Design review of a minibinder for a RelE/ParE family toxin

The target is a type II toxin-antitoxin system RelE/ParE family toxin from a Chloroflexia bacterium, possibly one domain of it: MSARRIAVELSGAALRDVDGILLHTRRTWGKGQQTVYRAVIYQMLEMLSQHPLAGGPRDDLFPGCRGMQIEQHVIYYYQPNDTTIVVRRILHSRQDASAAVQDPGR

The starting binder has 68 residues: MTEEHKEFRRNMKKALRLVDEIEKNKGDPEKQKKLIKKLRSIRFKNPGTQGEVDNLAREYAEELKKAQ

The predicted pose of the binder on its target:
């Protein structure tokens, strides 16, 4: 009971974001960089299940939104309830999140 | 922010840098051996992460042997 983990669910758009990031990484820097960066992304998602408040508030994007930076990307997420985190998008740090976060995709 | 989070970030940055150096030094087998050894020496607390990085280092070592 005391060590209960929060479920982390990726939206359809966030799943596509991960695929695109990893494909771009492989094409640009090769399989080695892709392998390490995949591990970075998934361990940061695991971190969220243990520390849902680790990201900073981004209520400017939408109420309850939080952002957690990982290397060159930001995980934008929220909690619809006490037991679930939904990752809305994972975007490059230089991207303008305003429009992209409002369109979660399925 | 926890010390475990900070340690993970340091180790992951080190791993990313080492992979870049391995790729840039494909023509220098002795340097590649040293870089692969350094990559293999990084300790990650997450067993899945450790396994993936260990597999990567093993793959680089196998590629190096084939190139020699």
């Amino acid at each position: 009971m005391s060590a209960r983990r929060i479920a982390v669910e990726l939206s359809g758009a966030a799943l596509r974001d991960v695929d695109g990031i990893l494909l771009h990484t492989r094409r640009t820097w090769g399989k080695g960089q892709q392998t390490v960066y995949r591990a970075v992304i998934y361990q940061m998602l695991e971190m969220l299940s243990q520390h849902p408040l680790a990201g900073g508030p981004r209520d400017d994007l939408f109420p309850g939104c939080r952002g957690m930076q990982i290397e060159q990307h930001v995980i934008y997420y929220y909690q619809p309830n006490d037991t679930t985190i939904v990752v809305r998008r994972i975007l490059h740090s230089r991207q303008d999140a305003s429009a992209a976060v409002q369109d979660p995709g399925r | 922010m926890t010390e475990e989070h900070k340690e993970f970030r340091r180790n992951m940055k080190k791993a990313l840098r080492l992979v870049d150096e391995i790729e840039k030094n494909k023509g220098d087998p002795e340097k590649q051996k040293k870089l692969i050894k350094k990559l293999r020496s990084i300790r990650f607390k997450n067993p899945g992460t450790q396994g993936e990085v260990d597999n990567l280092a093993r793959e680089y070592a196998e590629e190096l042997k084939k190139a020699q």

The site centres on a helical stretch of the target from K31 to Q50, with H51, A54 and the strand and loop from M68 to Q72 alongside. The binder's first helix runs from target M47 past V40 and V36 to G32, while its third helix and the loop before it meet target K31, T35, R38 and Q43. All structures and binding changes here are a model's predictions, not experimental observations. Substitutions always refer to the binder, and the starting design is the first lead.

Candidate 1. E52N comes out behind in the prediction. In the current lead, E52 on the third helix forms a salt bridge with target R38. Asparagine is shorter and uncharged, so it cannot keep that pairing, and the model finds no reliable placement for the binder. E52 stays.

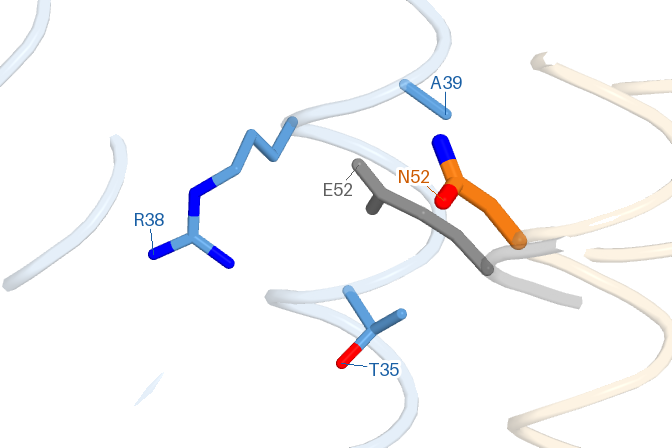
E52N near target T35, R38 and A39, with the old side chain in gray, the new one in orange and target residues in blue. Throughout, dashed lines are the polar contacts of just the one model drawn; the text counts only contacts that most of the models share.

Candidate 2. With M12A, predicted affinity is much higher. Methionine on the first helix rests against target V40, whereas alanine only grazes V36, V40 and E71. A gain from less contact suggests that the long side chain crowds the helix against the target. This becomes the current lead.

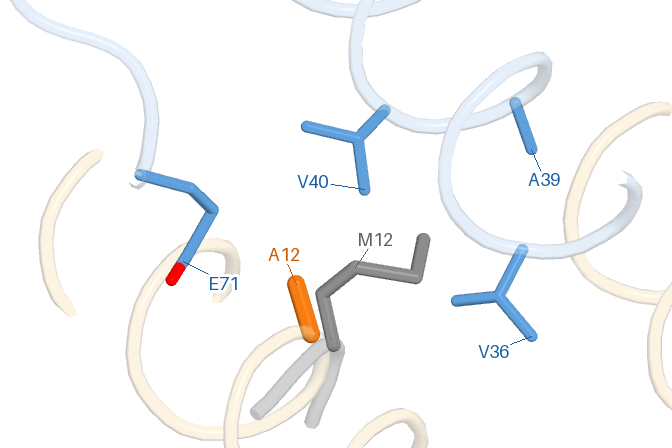
M12A with target V36, A39, V40 and E71.

Candidate 3. A12V with L16Y falls far behind in the prediction. Valine presses on target V40 and E71. Tyrosine keeps leucine's contacts with V36 and E71 and adds packing on Q33 and Y37, but the backbone hydrogen bond to Q33 disappears. Binder E52 regains its bridge to R38, lost in the current lead. Added bulk on the first helix may be the problem, though the two substitutions cannot be separated. Neither is kept.

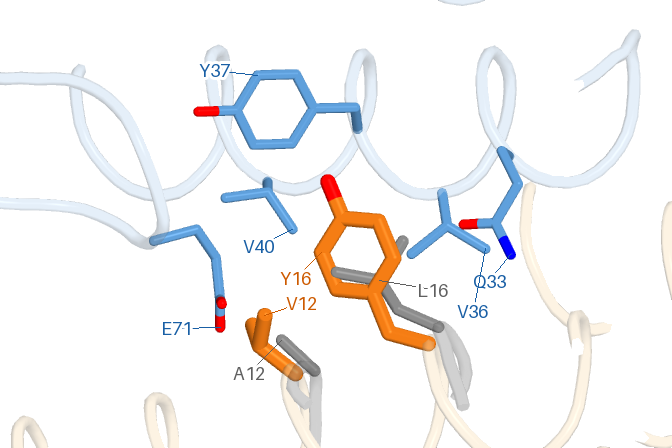
L16Y and A12V with target Q33, V36, Y37, V40 and E71.

Candidate 4. R9M with E52Y is much less likely to bind, by the model. R9 on the first helix donates a hydrogen bond to the backbone of target Q69, which a methionine side chain cannot do, while E52 only brushes T35 and A39. The variant has no dependable modelled position, so its new contacts are unknown. Both substitutions are dropped.

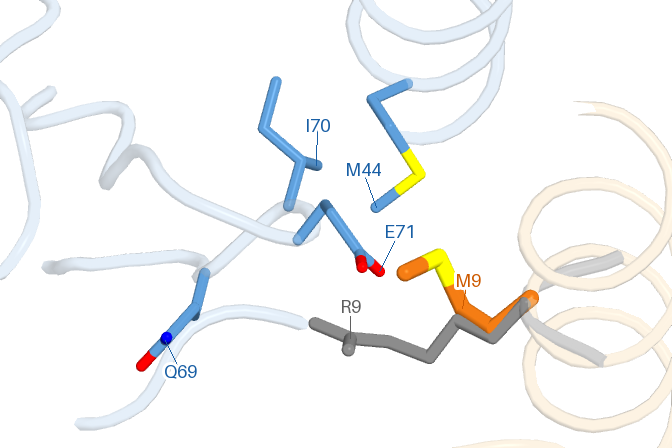
R9M with target M44, Q69, I70 and E71.

Candidate 5. Predicted affinity is far lower for R9N with L56H. Asparagine is probably too short to reach target Q69, and histidine puts a polar ring where L56 of the third helix lies against target G32 and T35. Again the model cannot settle on a complex. Losing R9 is the common thread with candidate 4, although neither tests it alone. The current lead stands.

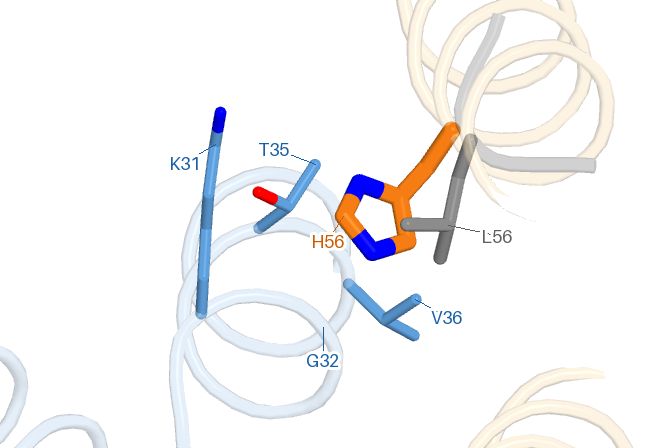
L56H with target K31, G32, T35 and V36.

Candidate 6. A12K with V19N comes out behind in the prediction. Lysine lies across target V36 and V40 and forms a salt bridge with E71, while asparagine keeps valine's contact with G32 but loses Q33. The binder shifts: E52 pairs with target R38 and F8 reaches A39, but H5 and F8 leave target M44 and R9 lets go of Q69. The new charge pairs apparently do not make up for the disturbed fit, and the pair is set aside.

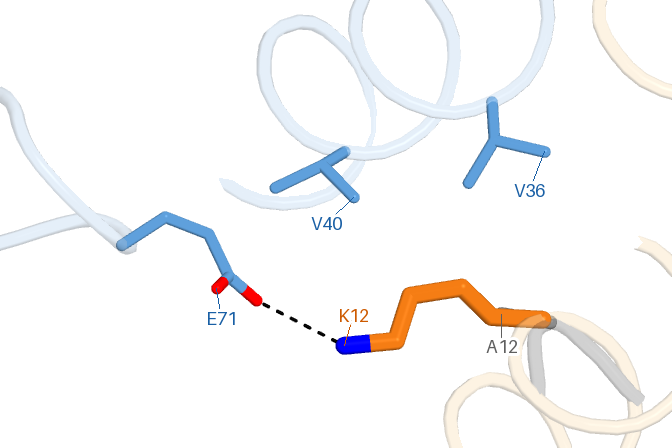
A12K with target V36, V40 and E71, the old binder laid onto the new pose.

Candidate 7. V19A alone makes binding much less likely, by the model. Valine on the first helix covers target G32 and Q33, and alanine reaches only G32. Glycine has no side chain, so the binder probably has to supply the volume that fills this spot. V19 is retained.

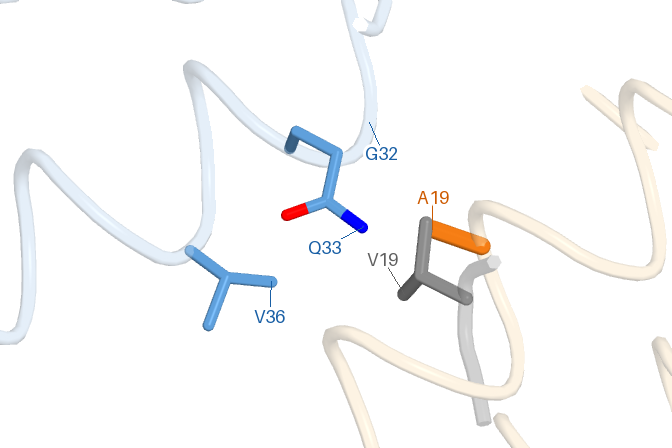
V19A with target G32, Q33 and V36.

Candidate 8. For D20T with E52Y, predicted affinity is lower. Threonine on the first helix turns a marginal contact with target Q33 into a hydrogen bond, tyrosine settles on T35 and A39, and binder F8 picks up M47. These gains do not explain the decline, and neither substitution is kept. Because Y52 allows a defined complex here, suspicion for candidate 4 falls more on R9M.

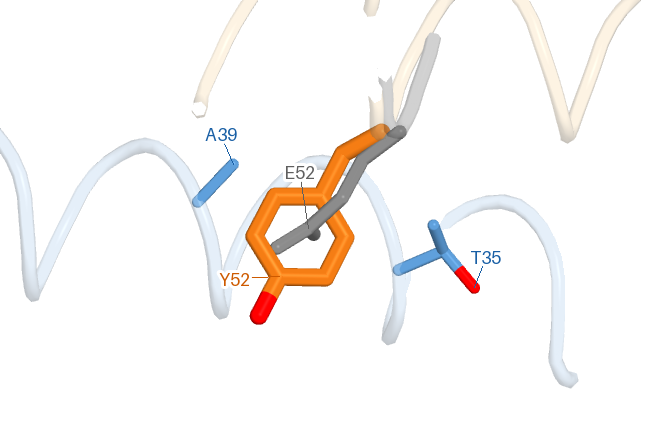
E52Y with target T35 and A39.

Candidate 9. H5M with L16K comes out ahead in the prediction. Histidine contacts target M44 and M47, whereas the flexible, nonpolar methionine spans M47, H51 and A54. Lysine preserves leucine's packing on V36 and E71 and the backbone hydrogen bond to Q33, and adds a salt bridge to E71. Binder T2 also meets target H51, and E4 and F8 meet M47. Either substitution could account for the gain, and both enter the current lead.

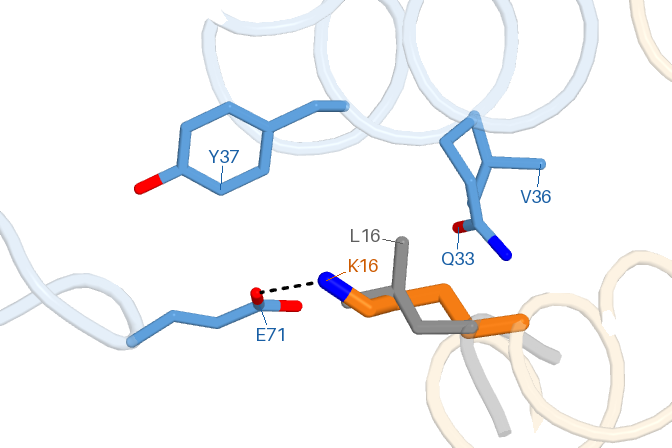
L16K with target Q33, V36, Y37 and E71.

Candidate 10. T49A with V53L, both on the third helix, is more likely to bind, by the model. Alanine gives up threonine's hydrogen bond to target Q43 and sits against A39. Leucine reaches V36 and A39, where valine has no consistent contact. Binder M5 moves from target H51 to M44 and M68, and E4 hydrogen-bonds to H51, while T2 leaves H51 and K16 leaves V36. Better coverage of the nonpolar helix face plausibly outweighs the lost bond. The pair is carried forward.

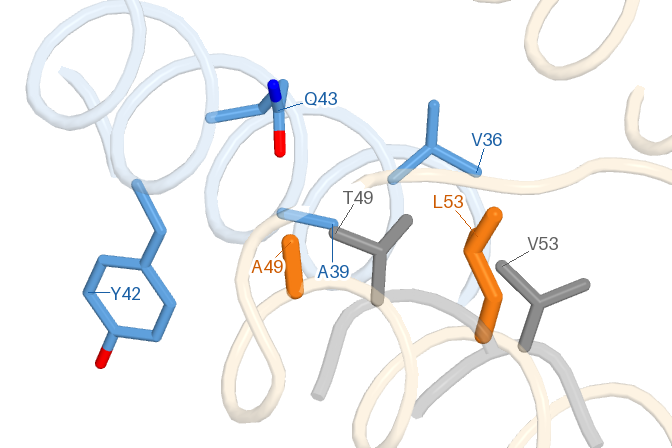
T49A and V53L with target V36, A39, Y42 and Q43.

Candidate 11. E4R with A12E has much lower predicted affinity. Near the start of the first helix, arginine loses glutamate's packing on target M47 and its hydrogen bond to H51, just skimming Q50 and H51. E12 still contacts V40 but brings a negative charge close to target E71. Both changes look unfavorable, even though binder K16 recovers a bridge to E71 that the current lead lacks. Both are discarded.

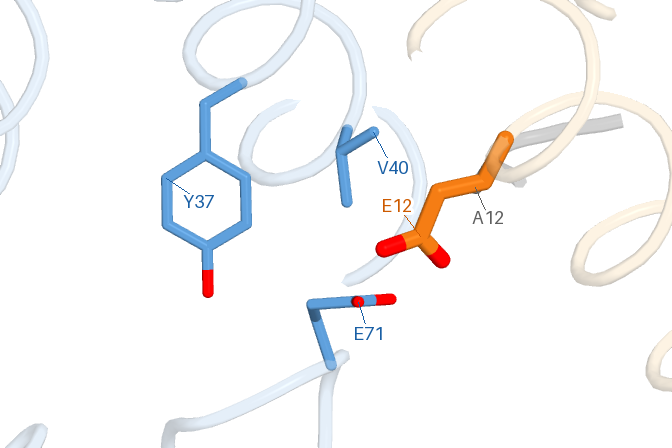
A12E with target Y37, V40 and E71.

Candidate 12. K13H with N46Q ends up behind in the prediction. Histidine on the first helix loses lysine's faint contact with target E71. In the loop, binder N46 lies against target Y42, Q43 and E46, hydrogen-bonding to E46 and through the backbone to Q43; glutamine retains only packing on Q43. Binder T2 and M5 move onto target H51, M5 trades M44 for A54, and the E4 and R9 hydrogen bonds break. The loss may reflect this wider rearrangement, and the current lead is unchanged.

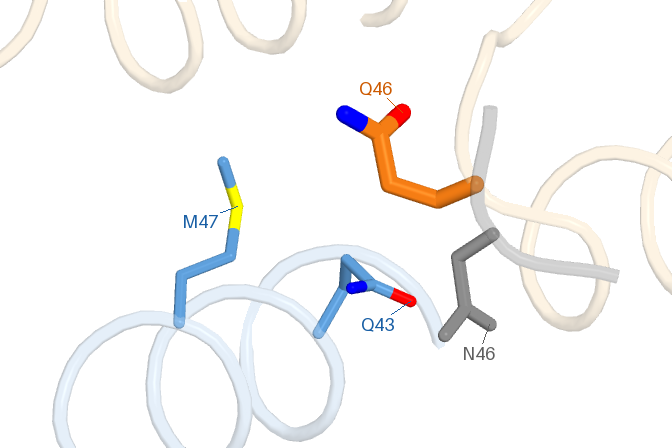
N46Q with target Q43 and M47, the old binder laid onto the new pose.

Candidate 13. By the model, A15D with F44L is far less likely to bind. Aspartate puts a charge where A15 of the first helix meets nonpolar target V36, and leucine removes the loop's aromatic ring from target A39 and Q43. No trustworthy arrangement emerges. Burying a charge and leaving a gap are both plausible causes, and neither substitution is adopted.

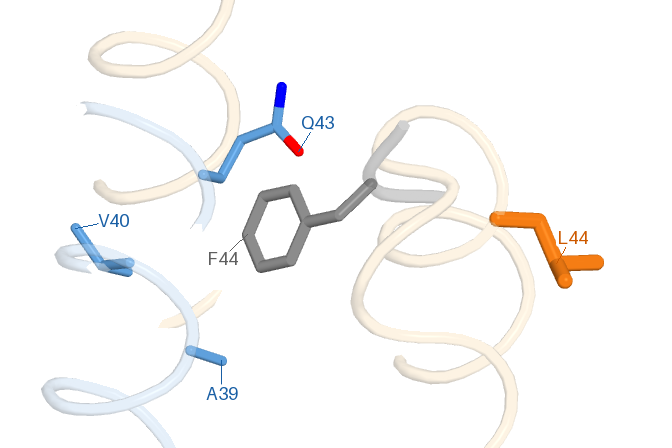
F44L with target A39, V40 and Q43, the variant laid onto the earlier design's pose.

Candidate 14. N46L leaves predicted affinity about the same. Leucine keeps the packing on target Y42, Q43 and E46 and the backbone bond to Q43, but loses the hydrogen bond to E46. Binder M5 exchanges target M44 for A54, and binder F44 leaves Q43. Fit seems to matter more here than the side-chain bond. N46 stays.

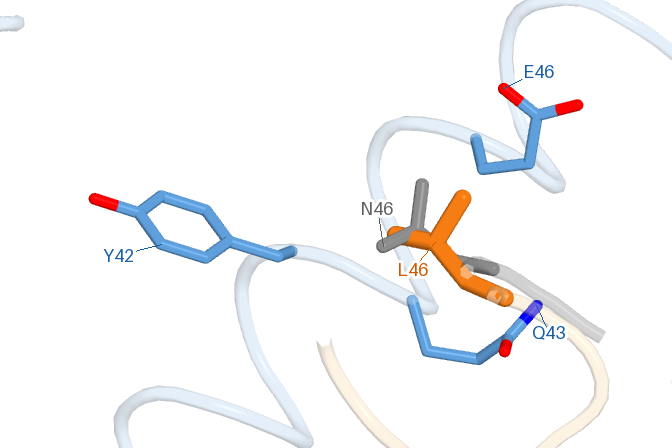
N46L with target Y42, Q43 and E46.

Candidate 15. M1R comes out roughly level in the prediction. The binder's first residue goes from resting on target H51 to hardly reaching it, which suggests that this terminal contact contributes little. The current lead keeps M1.

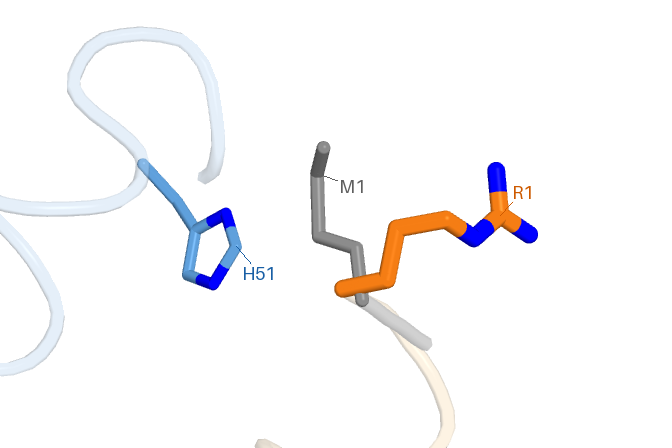
M1R with target H51.

Candidate 16. V19L lowers predicted affinity sharply. Valine fits against target G32 and Q33, but with the longer leucine the model cannot place the binder with any certainty. Taken with V19A, this points to a narrow size tolerance. V19 remains.

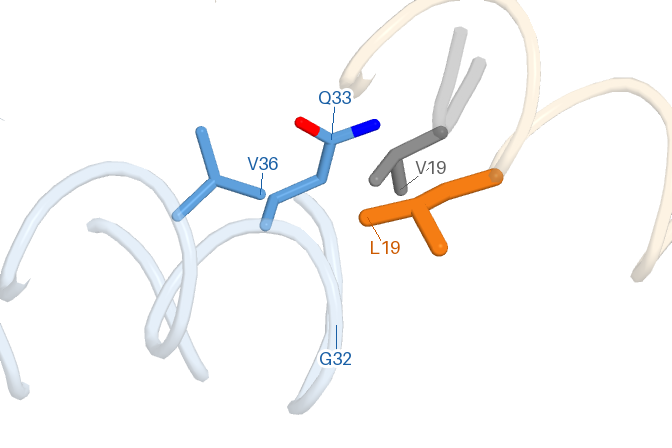
V19L with target G32, Q33 and V36.

The best design is candidate 10, which carries H5M, M12A, L16K, T49A and V53L. It comes out far ahead of the start in the prediction, with a confidently modelled interface.

Its sequence is: MTEEMKEFRRNAKKAKRLVDEIEKNKGDPEKQKKLIKKLRSIRFKNPGAQGELDNLAREYAEELKKAQ

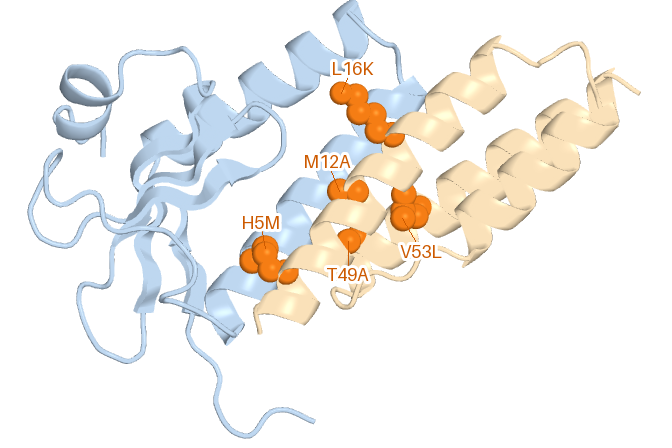
The whole final complex, with the target in pale blue, the binder in pale orange and side chains that differ from the start as orange spheres.

The predictions favor a close, mostly nonpolar fit along the target's helix. The clearest preferences are alanine at binder position 12, facing target V40, and valine at 19, over G32 and Q33. Around them, binder M5 and F8 cover target M44 and its neighbors, while A15, F44, A49, L53 and L56 line the face from G32 to Q43. The favored polar contacts are binder R9 to the backbone of target Q69, E4 to H51, and E52 to R38, although that bridge comes and goes. Lysine suits position 16, where it preserves the backbone bond to Q33. Most of these preferences rest on paired substitutions or modelled contacts and are less certain. Position 1 tolerates arginine, and 46 tolerates leucine.

The predictions argue against enlarging position 12, resizing 19, replacing R9, or putting acidic side chains against target V36 or E71. An added salt bridge or hydrogen bond is not enough on its own, since several candidates gain one and still have lower predicted affinity.